Engineer: How does an antibody grip a site where positive charges sit beside exposed hydrophobic side chains? The target is the protein with UniProt accession O46895: MGSNKIKNLVQYEIQDFVSLNKMDTKSHDSLNLNVSKKSRYLLHRVLTNQLINNRSGNACTKTRSEVEGGGKKPWKQKGTGNARAGSSNSPLWKGGGVTFGPKPRTFSNKTNKKERLLALTTALYLKSNNTKVINLDNLDFTNLKTRDLVIKCSNLIENYKKDQKILFVAEPTASGLWRYVKNISNVDLIYTTGLDLKKILQAHHIIFTCKALNDVKEVFNEQ

The starting Fv has a heavy chain (HC) and a light chain (LC): VH: EVQLVESGGGLVKPGGSLRLSCAASGFTFDDYYMHWVRQAPGKGLEWVGEIVPSSGRTDYNEKFKSRFTISLDNSKNTLYLQMGSLRAEDTAVYYCARESFTLYDWMPGYYFDSWGQGTTVTVSS VL: DIVMTQSPDSLAVSLGERATISCKASQSVDYSKSSYMNWYQQKPGQPPKLLIYDASNRATGIPARFSGSGSGTDFTLTISSLEPEDFATYYCQQSLDWPYTFGQGTKLEIK

Backbone model:
């Protein structure tokens, strides 16, 4: 099995978050994304390793049934049917021999940086129709309210549905955005220093800031 | 519950074009990889290609890549196959199929769990 | 392309008897401890119907008389006691590498 990947140019229309559908003279930016030809296998492998590493590397040593957040599935809480019967929040965990065994388990970070980066770029490509880029330069955080952010998100996303998850990807210096995002149940935020495959896959809509898009160009150039 | 209904088949002359449609219902269309598979009369099954509704990404059997285009309309839950430069050997029943894998389910399964009834394309002068 | 070769091309078997269909891939269809081999049944005038996925797992609603086995390049579909509705054409299919490919089919007939 060859490690085949294809570079794909993805173009984004840049929108001003304050006055949607308007920008000065620059209305586009782009990413060159390496995409695995075996995207399904890559995403499954890297995500599985992320979930395994989180369990072994977390300080959560309590039983999974006691932890309030520990009962959360990887990303499908309601749509997976009986998640507890699927055991440990995954059908794979109930697939008989894959969820237990007499042999000792050695948890290791087998996913190298290159494979993890390829999974991130592959996931972003596969969600490219649901990804937007916004300019925050004109946003006044001193007068921003959570309701205003919700309204702006609903205007930004065509055919928006309230049960859909929105993921902001922002530069680390945009810490002011977190104060408003944290109060909205279907909206999450990651920074370009902590890209997270699980959150990207769970998001129905992804919103980059312009500065975050520039940051990820540098991160993805290491491919 | 899951239904896939192909249409648009018919008689066409060599060199002609035809667009097939597949109307989907009973599931969340945007979540699944969708495929076209064909079967020539008295022959086996042949994979044509796939599309990812959430990105528009397509992948084709190289045999068809220059002549066939897969597309979709998410607002109508409809998958399309645009066929051009048709040849006699393109005469077949064309099926749309749903793959079990979704981008939101990290447990892979890569099989066609639902098939339409097929639509017949005949390329003849 | 991974070439899938089924044997036999046709098979005549009496009701209640066992039928065995072989499928050989030109290269391994294994990845990460899974075998990406599927089996479909097709009756005349109907679309294919999934029987077995990932070499050995029965699809929902498939009777226990159908079983799949094998790994790597060699796979087998077994029907332990034939019923009248089992006379059909059977296809193996690999889902590891593009293009996805099917075997040429095995027609199962009443002896």
């Amino acid at each position: 099995m060859g490690s085949n990947k294809i570079k794909n140019l993805v173009q984004y229309e840049i929108q001003d978050f304050v006055s949607l559908n308007k920008m000065d003279t620059k209305s586009h930016d782009s990413l060159n994304l390496n995409v695995s030809k075996k995207s399904r296998y890559l995403l499954h492998r890297v995500l599985t390793n992320q979930l395994i590493n989180n369990r072994s590397g977390n300080a959560c040593t309590k039983t999974r049934s006691e932890v309030e957040g520990g009962g959360k599935k990887p990303w499908k809480q309601k749509g997976t049917g009986n998640a507890r019967a699927g055991s440990s929040n995954s059908p794979l965990w109930k697939g008989g021999g894959v969820t237990f065994g007499p042999k000792p388990r050695t948890f290791s970070n087998k996913t190298n940086k290159k494979e993890r980066l390829l999974a991130l770029t592959t996931a972003l490509y596969l969600k490219s129709n649901n990804t937007k880029v916004i300019n925050l330069d004109n946003l006044d955080f001193t007068n921003l309210k959570t309701r205003d952010l919700v309204i702006k998100c609903s205007n930004l996303i065509e055919n928006y549905k309230k049960d859909q998850k929105i993921l902001f990807v922002a530069e680390p210096t945009a810490s002011g955005l977190w104060r408003y995002v944290k109060n909205i149940s279907n909206v999450d935020l990651i920074y370009t220093t902590g890209l997270d495959l699980k959150k990207i896959l769970q998001a129905h809509h992804i919103i980059f800031t312009c500065k975050a898009l520039n940051d990820v160009k540098e991160v993805f150039n290491e491919q | 519950e899951v239904q896939l209904v192909e249409s648009g088949g018919g008689l066409v002359k060599p060199g002609g074009s035809l667009r097939l449609s597949c109307a989907a219902s009973g599931f969340t269309f945007d979540d699944y990889y969708m495929h076209w598979v064909r079967q020539a009369p008295g022959k086996g099954l042949e994979w044509v290609g796939e599309i990812v509704p959430s990105s528009g990404r397509t992948d084709y059997n190289e045999k068809f890549k220059s002549r066939f285009t897969i597309s979709l309309d998410n607002s109508k839950n409809t998958l399309y196959l645009q066929m051009g430069s048709l040849r006699a050997e393109d005469t077949a029943v064309y099926y749309c199929a749903r793959e079990s894998f979704t981008l939101y389910d990290w447990m892979p399964g890569y099989y066609f769990d639902s098939w339409g009834q097929g639509t017949t394309v005949t390329v003849s002068s | 392309d991974i070439v899938m070769t089924q044997s036999p091309d046709s098979l005549a078997v009496s009701l209640g008897e066992r039928a065995t269909i072989s499928c050989k891939a030109s290269q391994s269809v294994d990845y990460s401890k899974s075998s990406y081999m599927n089996w479909y049944q097709q009756k005349p005038g109907q679309p294919p119907k999934l029987l077995i996925y990932d070499a050995s797992n029965r699809a929902t609603g498939i009777p226990a008389r159908f079983s799949g086995s094998g790994s790597g390049t060699d796979f087998t579909l077994t029907i332990s006691s034939l019923e009248p509705e089992d006379f059909a054409t059977y296809y193996c299919q690999q889902s590891l590498d593009w293009p996805y490919t099917f075997g040429q089919g095995t027609k199962l007939e009443i002896k």

Analyst: It has to suit both chemistries. At the start, HC Glu50 and HC Glu99 form salt bridges with target Arg40, LC aromatics lie against target Tyr41, and CDR-H2 covers target Leu126. All structures and binding outcomes here are computed predictions, not measurements. Numbering is sequential along each chain, and residues without HC or LC belong to the target.

Engineer: Does HC Ser55Gln + LC Lys33Asn strengthen or weaken the complex?

Analyst: It is predicted to weaken it. HC Ser55 rests against Leu126 and makes a backbone hydrogen bond to Asn129, while LC Lys33 has no lasting contact. Glutamine may crowd that spot, but this candidate yields no reliable structure, and either substitution could be responsible.

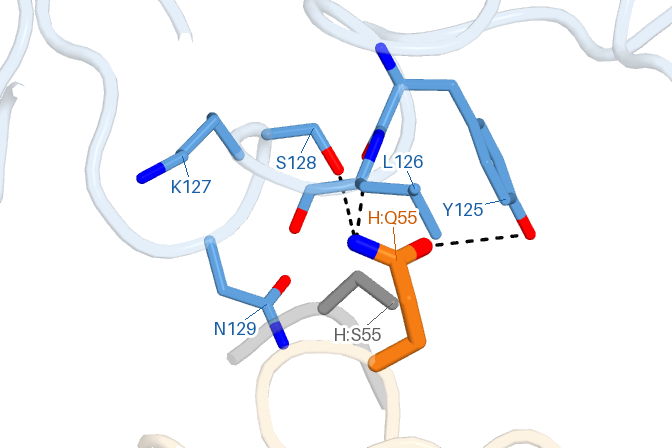
HC Ser55Gln, with the old side chain gray, the new one orange and target residues Tyr125 through Asn129 blue. Dashes in these pictures mark polar contacts in a single prediction; only those that persist from model to model count as bonds in the text.

Engineer: Does LC Lys33Gly + LC Leu96Ser leave binding intact?

Analyst: Yes, and predicted binding improves. LC Leu96 lies against Tyr41, whereas serine only grazes Tyr41 and Lys38. The binder shifts, and HC Ser54 gains a backbone hydrogen bond to Asn129. LC position 33 stays out of regular contact, though shedding a positive charge may suit this basic site. Both substitutions carry forward, their effects unseparated.

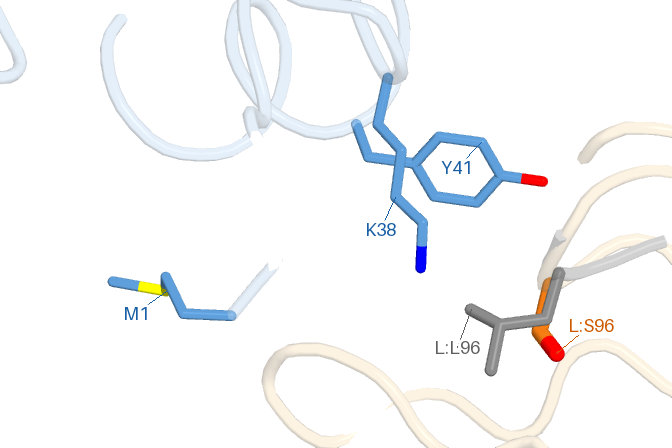
LC Leu96Ser with target Lys38 and Tyr41.

Engineer: Is HC Trp106Tyr + LC Ser96Leu tolerated without loss of affinity?

Analyst: No, predicted affinity falls below that of the best design so far. HC Trp106 in CDR-H3 covers Leu47 and Leu51. A smaller, more polar ring may cover them less well, but this pair gives no dependable structure to check.

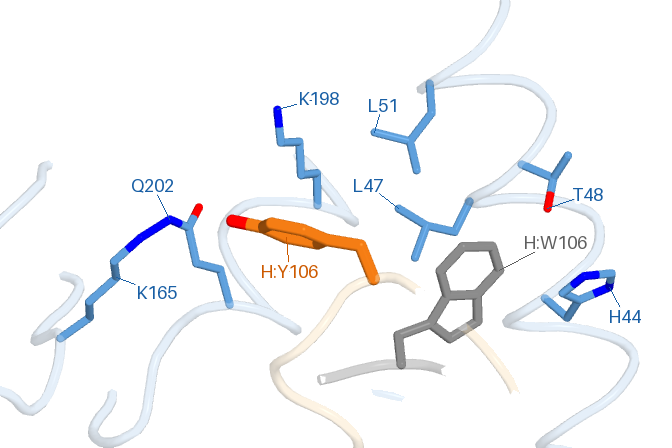
HC Trp106Tyr with target His44, Leu47 and Leu51.

Engineer: Is HC Ser100Gly + LC Ser96Leu bad news for binding?

Analyst: Yes, very bad news in the prediction, with no trustworthy placement of the binder. HC Ser100 has no regular target contact and LC Ser96 only slight ones, so contacts don't explain it. Glycine might make CDR-H3 too flexible.

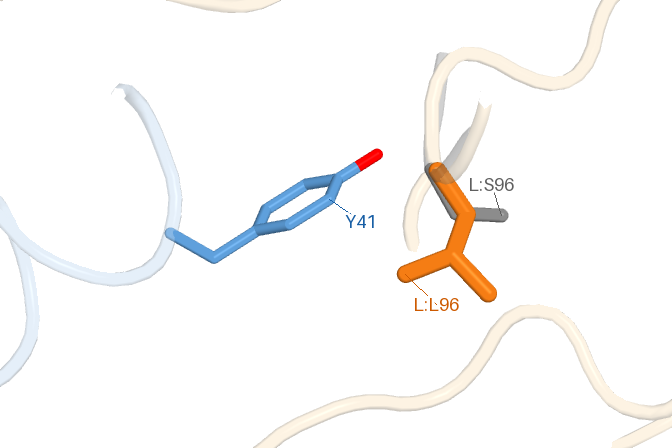
LC Ser96Leu with target Tyr41, the old binder overlaid on the new pose.

Engineer: What is the predicted binding consequence of HC Glu50Tyr + LC Ser96Leu?

Analyst: None, roughly. HC position 50 loses its salt bridge with Arg40, and tyrosine finds no steady partner. LC Leu96 settles against Tyr41, with backbone hydrogen bonds to it and Lys38, while CDR-H2 trades contacts. Gains may offset losses, and neither substitution is kept.

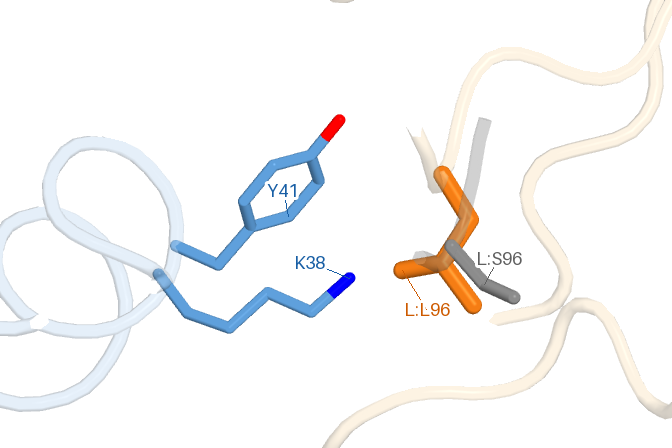
LC Ser96Leu with target Lys38 and Tyr41.

Engineer: Would HC Val52His bind better or worse than the best design so far?

Analyst: Neither; modelled binding is about the same. Histidine meets Leu126 as valine does. The binder shifts, with HC Tyr32 reaching Arg84 and HC Ser54 exchanging hydrogen bonds to Leu126 and Asn129 for one to Asn130. That looks like an even trade, and valine stays.

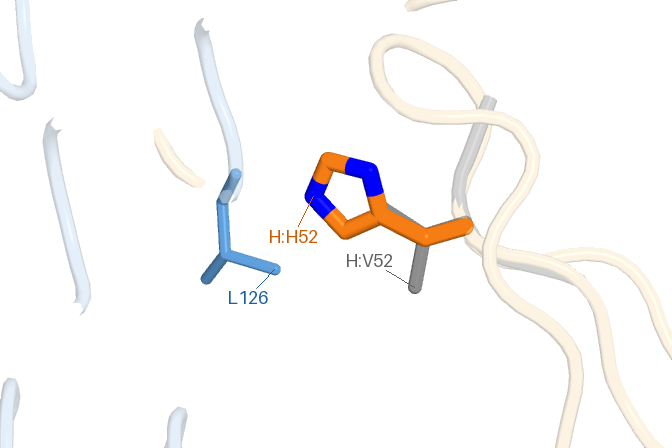
HC Val52His with target Leu126, the old binder overlaid on the new pose.

Engineer: Does HC Val52Tyr strengthen or weaken the complex?

Analyst: It strengthens the modelled complex and is kept. Tyrosine also meets Leu126, while HC Leu103 now reaches Leu201 and HC Ser54 swaps its hydrogen bond to Leu126 for one to Asn130. The broader ring may cover the leucine better than either valine or histidine does.

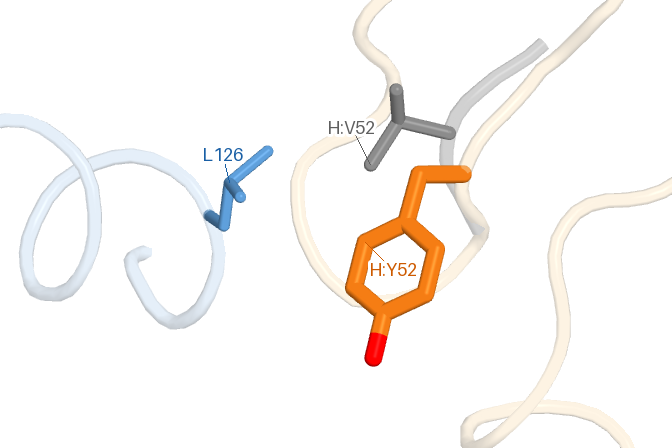
HC Val52Tyr with target Leu126.

Engineer: Does HC Arg57Gln + HC Glu99Asp leave binding intact?

Analyst: No, predicted binding is severely impaired, and no clear arrangement emerges. HC Arg57 lies against Tyr125 and hydrogen-bonds to Ser39 and the backbone of Ser36 and Lys37. HC Glu99 pairs with Arg40. Both replacements are shorter and may fall short of these partners, even though aspartate keeps the charge.

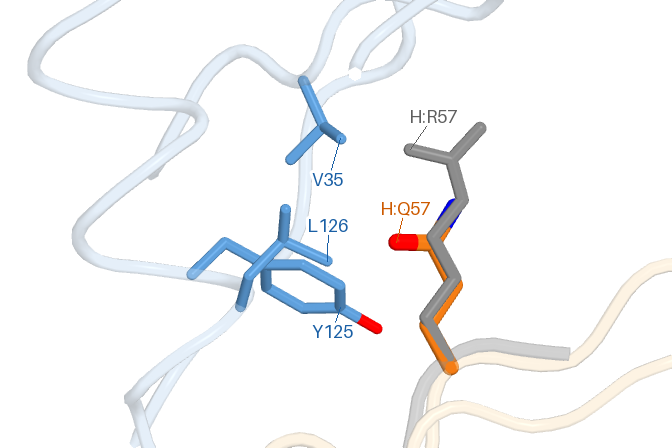
HC Arg57Gln with target Val35, Tyr125 and Leu126, the old binder overlaid on the new pose.

Engineer: Is HC Ser54His + HC Arg57Gln tolerated without loss of affinity?

Analyst: No, computed affinity drops. HC Ser54 bonds to Asn129 and Asn130; histidine instead bonds to Ser128, Asn129 and the Tyr125 backbone. HC Gln57 retains only the bond to Ser36, and the shifted binder loses packing by HC Ser55 on Leu126 and HC Leu103 on Leu201. The new hydrogen bonds apparently fail to repay those losses.

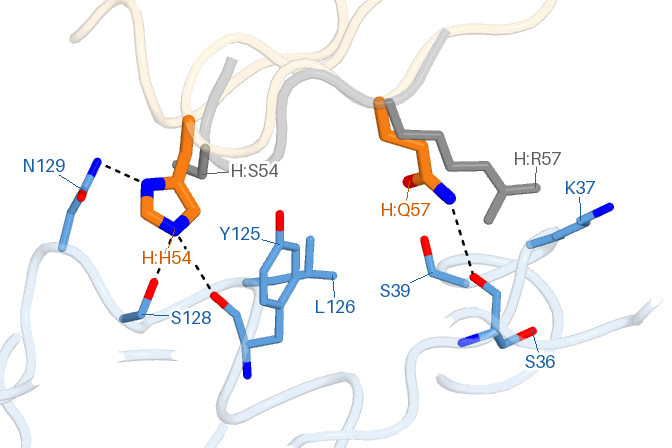
HC Ser54His + HC Arg57Gln with target Ser36, Tyr125, Ser128 and Asn129, the old binder overlaid on the new pose.

Engineer: Is HC Arg57Trp + HC Met107Gly bad news for binding?

Analyst: No, the prediction is good news, and both carry forward. Tryptophan gives up arginine's hydrogen bonds but spreads across Ile6, Val35, Lys37 and Tyr125, a largely nonpolar surface that plausibly suits its ring. HC Tyr33 gains a hydrogen bond to Ser39, while some LC contacts disappear. HC position 107 has no steady contact either way, but glycine could help through loop shape, so the credit belongs to the pair.

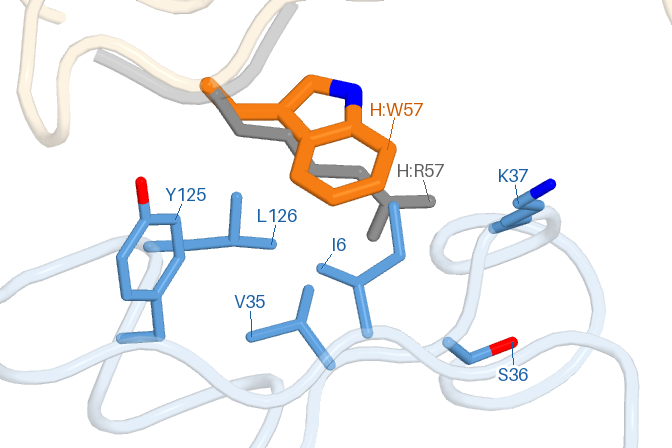
HC Arg57Trp with target Ile6, Val35, Lys37 and Tyr125, the old binder overlaid on the new pose.

Engineer: What does LC Gly33Tyr do to predicted binding?

Analyst: Little. Tyrosine reaches from CDR-L1 to Pro91, where glycine has no contact. The binder shifts, and HC Trp106 gains Trp93 but leaves Leu201. The added contacts bring no clear net benefit, so glycine stays.

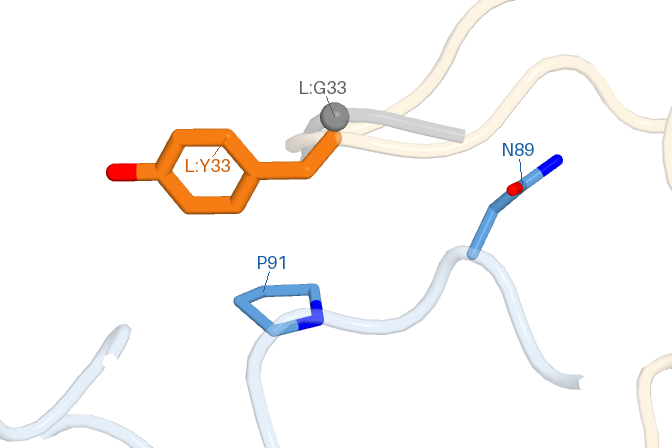
LC Gly33Tyr with target Asn89 and Pro91, the old binder overlaid on the new pose.

Engineer: Would HC Tyr52Val + LC Ser96Tyr bind better or worse than the best design so far?

Analyst: Far worse, by prediction, with no reliable structure. The pair removes the ring over Leu126 and adds bulk where LC Ser96 makes a backbone hydrogen bond to Tyr41. Lost coverage, crowding in CDR-L3 or both could explain it.

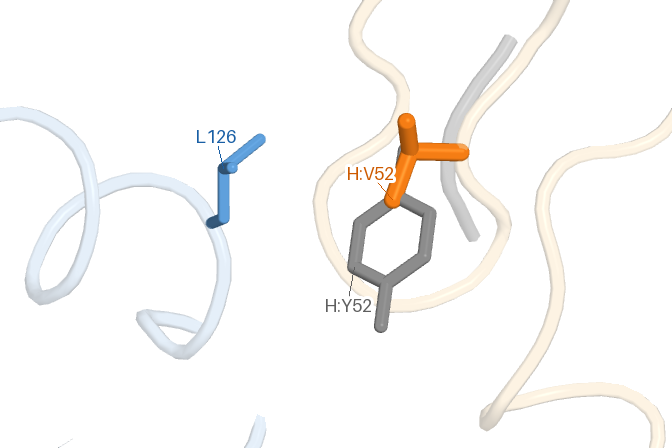
HC Tyr52Val with target Leu126.

Engineer: Does HC Tyr32Glu + HC Gly107Met strengthen or weaken the complex?

Analyst: It is expected to weaken it greatly. Neither original residue consistently touches the target, and the candidate's placement is uncertain, so contacts offer no explanation. The substitutions might disturb the shapes of CDR-H1 and CDR-H3.

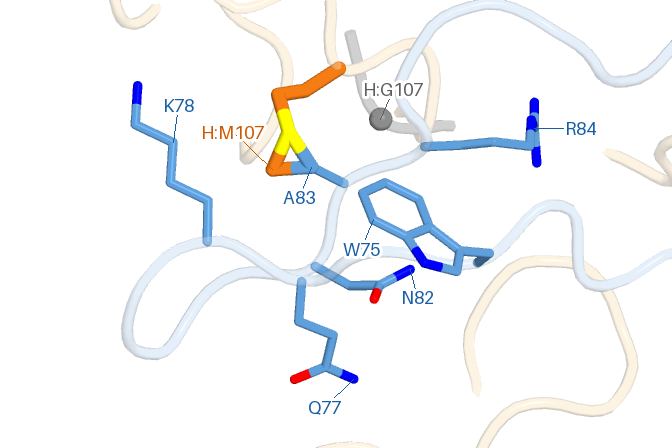
HC Gly107Met with target Trp75, Gln77 and Arg84.

Engineer: Does HC Phe101Ser + LC Tyr100Glu leave binding intact?

Analyst: No, predicted binding falls sharply. HC Phe101 lies against Arg40, which LC Tyr100 just brushes. Removing both rings may open the enclosure around that arginine, a loss the added acid does not seem to repair. No dependable structure confirms this.

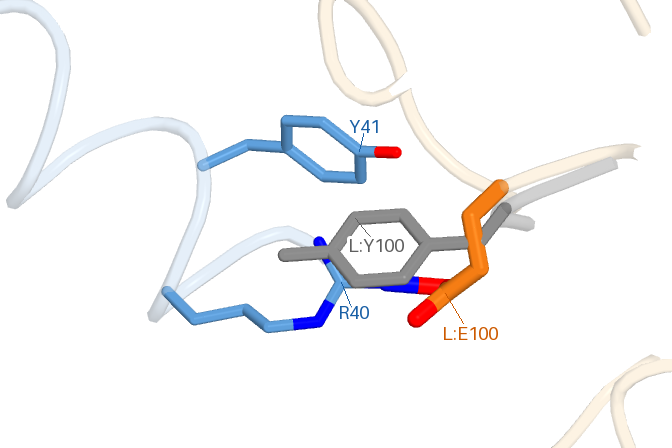
LC Tyr100Glu with target Arg40 and Tyr41, the old binder overlaid on the new pose.

Engineer: Which design is best overall?

Analyst: The one carrying HC Val52Tyr + HC Arg57Trp + HC Met107Gly + LC Lys33Gly + LC Leu96Ser. Its predicted binding is far better than the start's, with moderate confidence in the interface. Its sequence is: VH: EVQLVESGGGLVKPGGSLRLSCAASGFTFDDYYMHWVRQAPGKGLEWVGEIYPSSGWTDYNEKFKSRFTISLDNSKNTLYLQMGSLRAEDTAVYYCARESFTLYDWGPGYYFDSWGQGTTVTVSS VL: DIVMTQSPDSLAVSLGERATISCKASQSVDYSGSSYMNWYQQKPGQPPKLLIYDASNRATGIPARFSGSGSGTDFTLTISSLEPEDFATYYCQQSSDWPYTFGQGTKLEIK

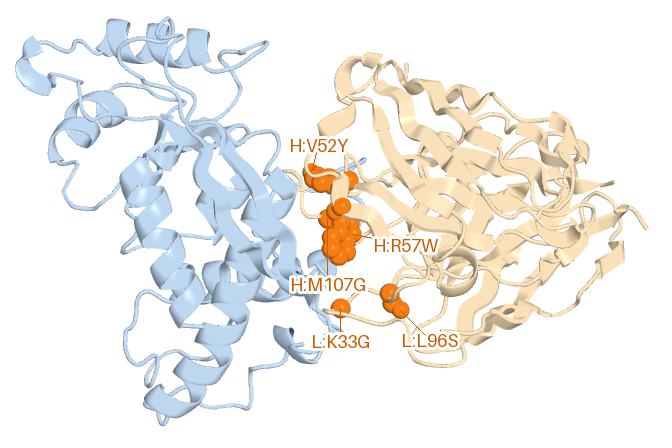
The final complex, with the target pale blue, the binder pale orange and side chains that differ from the start as orange spheres.

Engineer: What does this target want from a binder?

Analyst: The predictions favor large aromatics over its nonpolar patches: HC Tyr52 on Leu126, HC Trp57 across Ile6, Val35 and Tyr125, and HC Trp106 against Leu43, Leu47 and Leu201. Of these, only HC Tyr52 has its benefit isolated. Arg40 is met by acids and rings together, HC Glu50 and HC Glu99 alongside HC Tyr33, HC Phe101 and HC Tyr110, although HC Glu50 appears replaceable in one pairing. LC Asp97 pairs with Lys38, while LC Tyr31 and LC Trp98 lie against Tyr41.

The favored design also has small residues at HC positions 54, 55 and 107 and LC positions 33 and 96. On the evidence of paired substitutions, the predictions argue against shortening HC Glu99, stripping rings from around Arg40, shrinking HC Trp106, or placing glutamine at HC position 57 or tyrosine at LC position 96. They also favor caution at loop positions such as HC Tyr32 and HC Ser100, which may matter without steadily touching the target.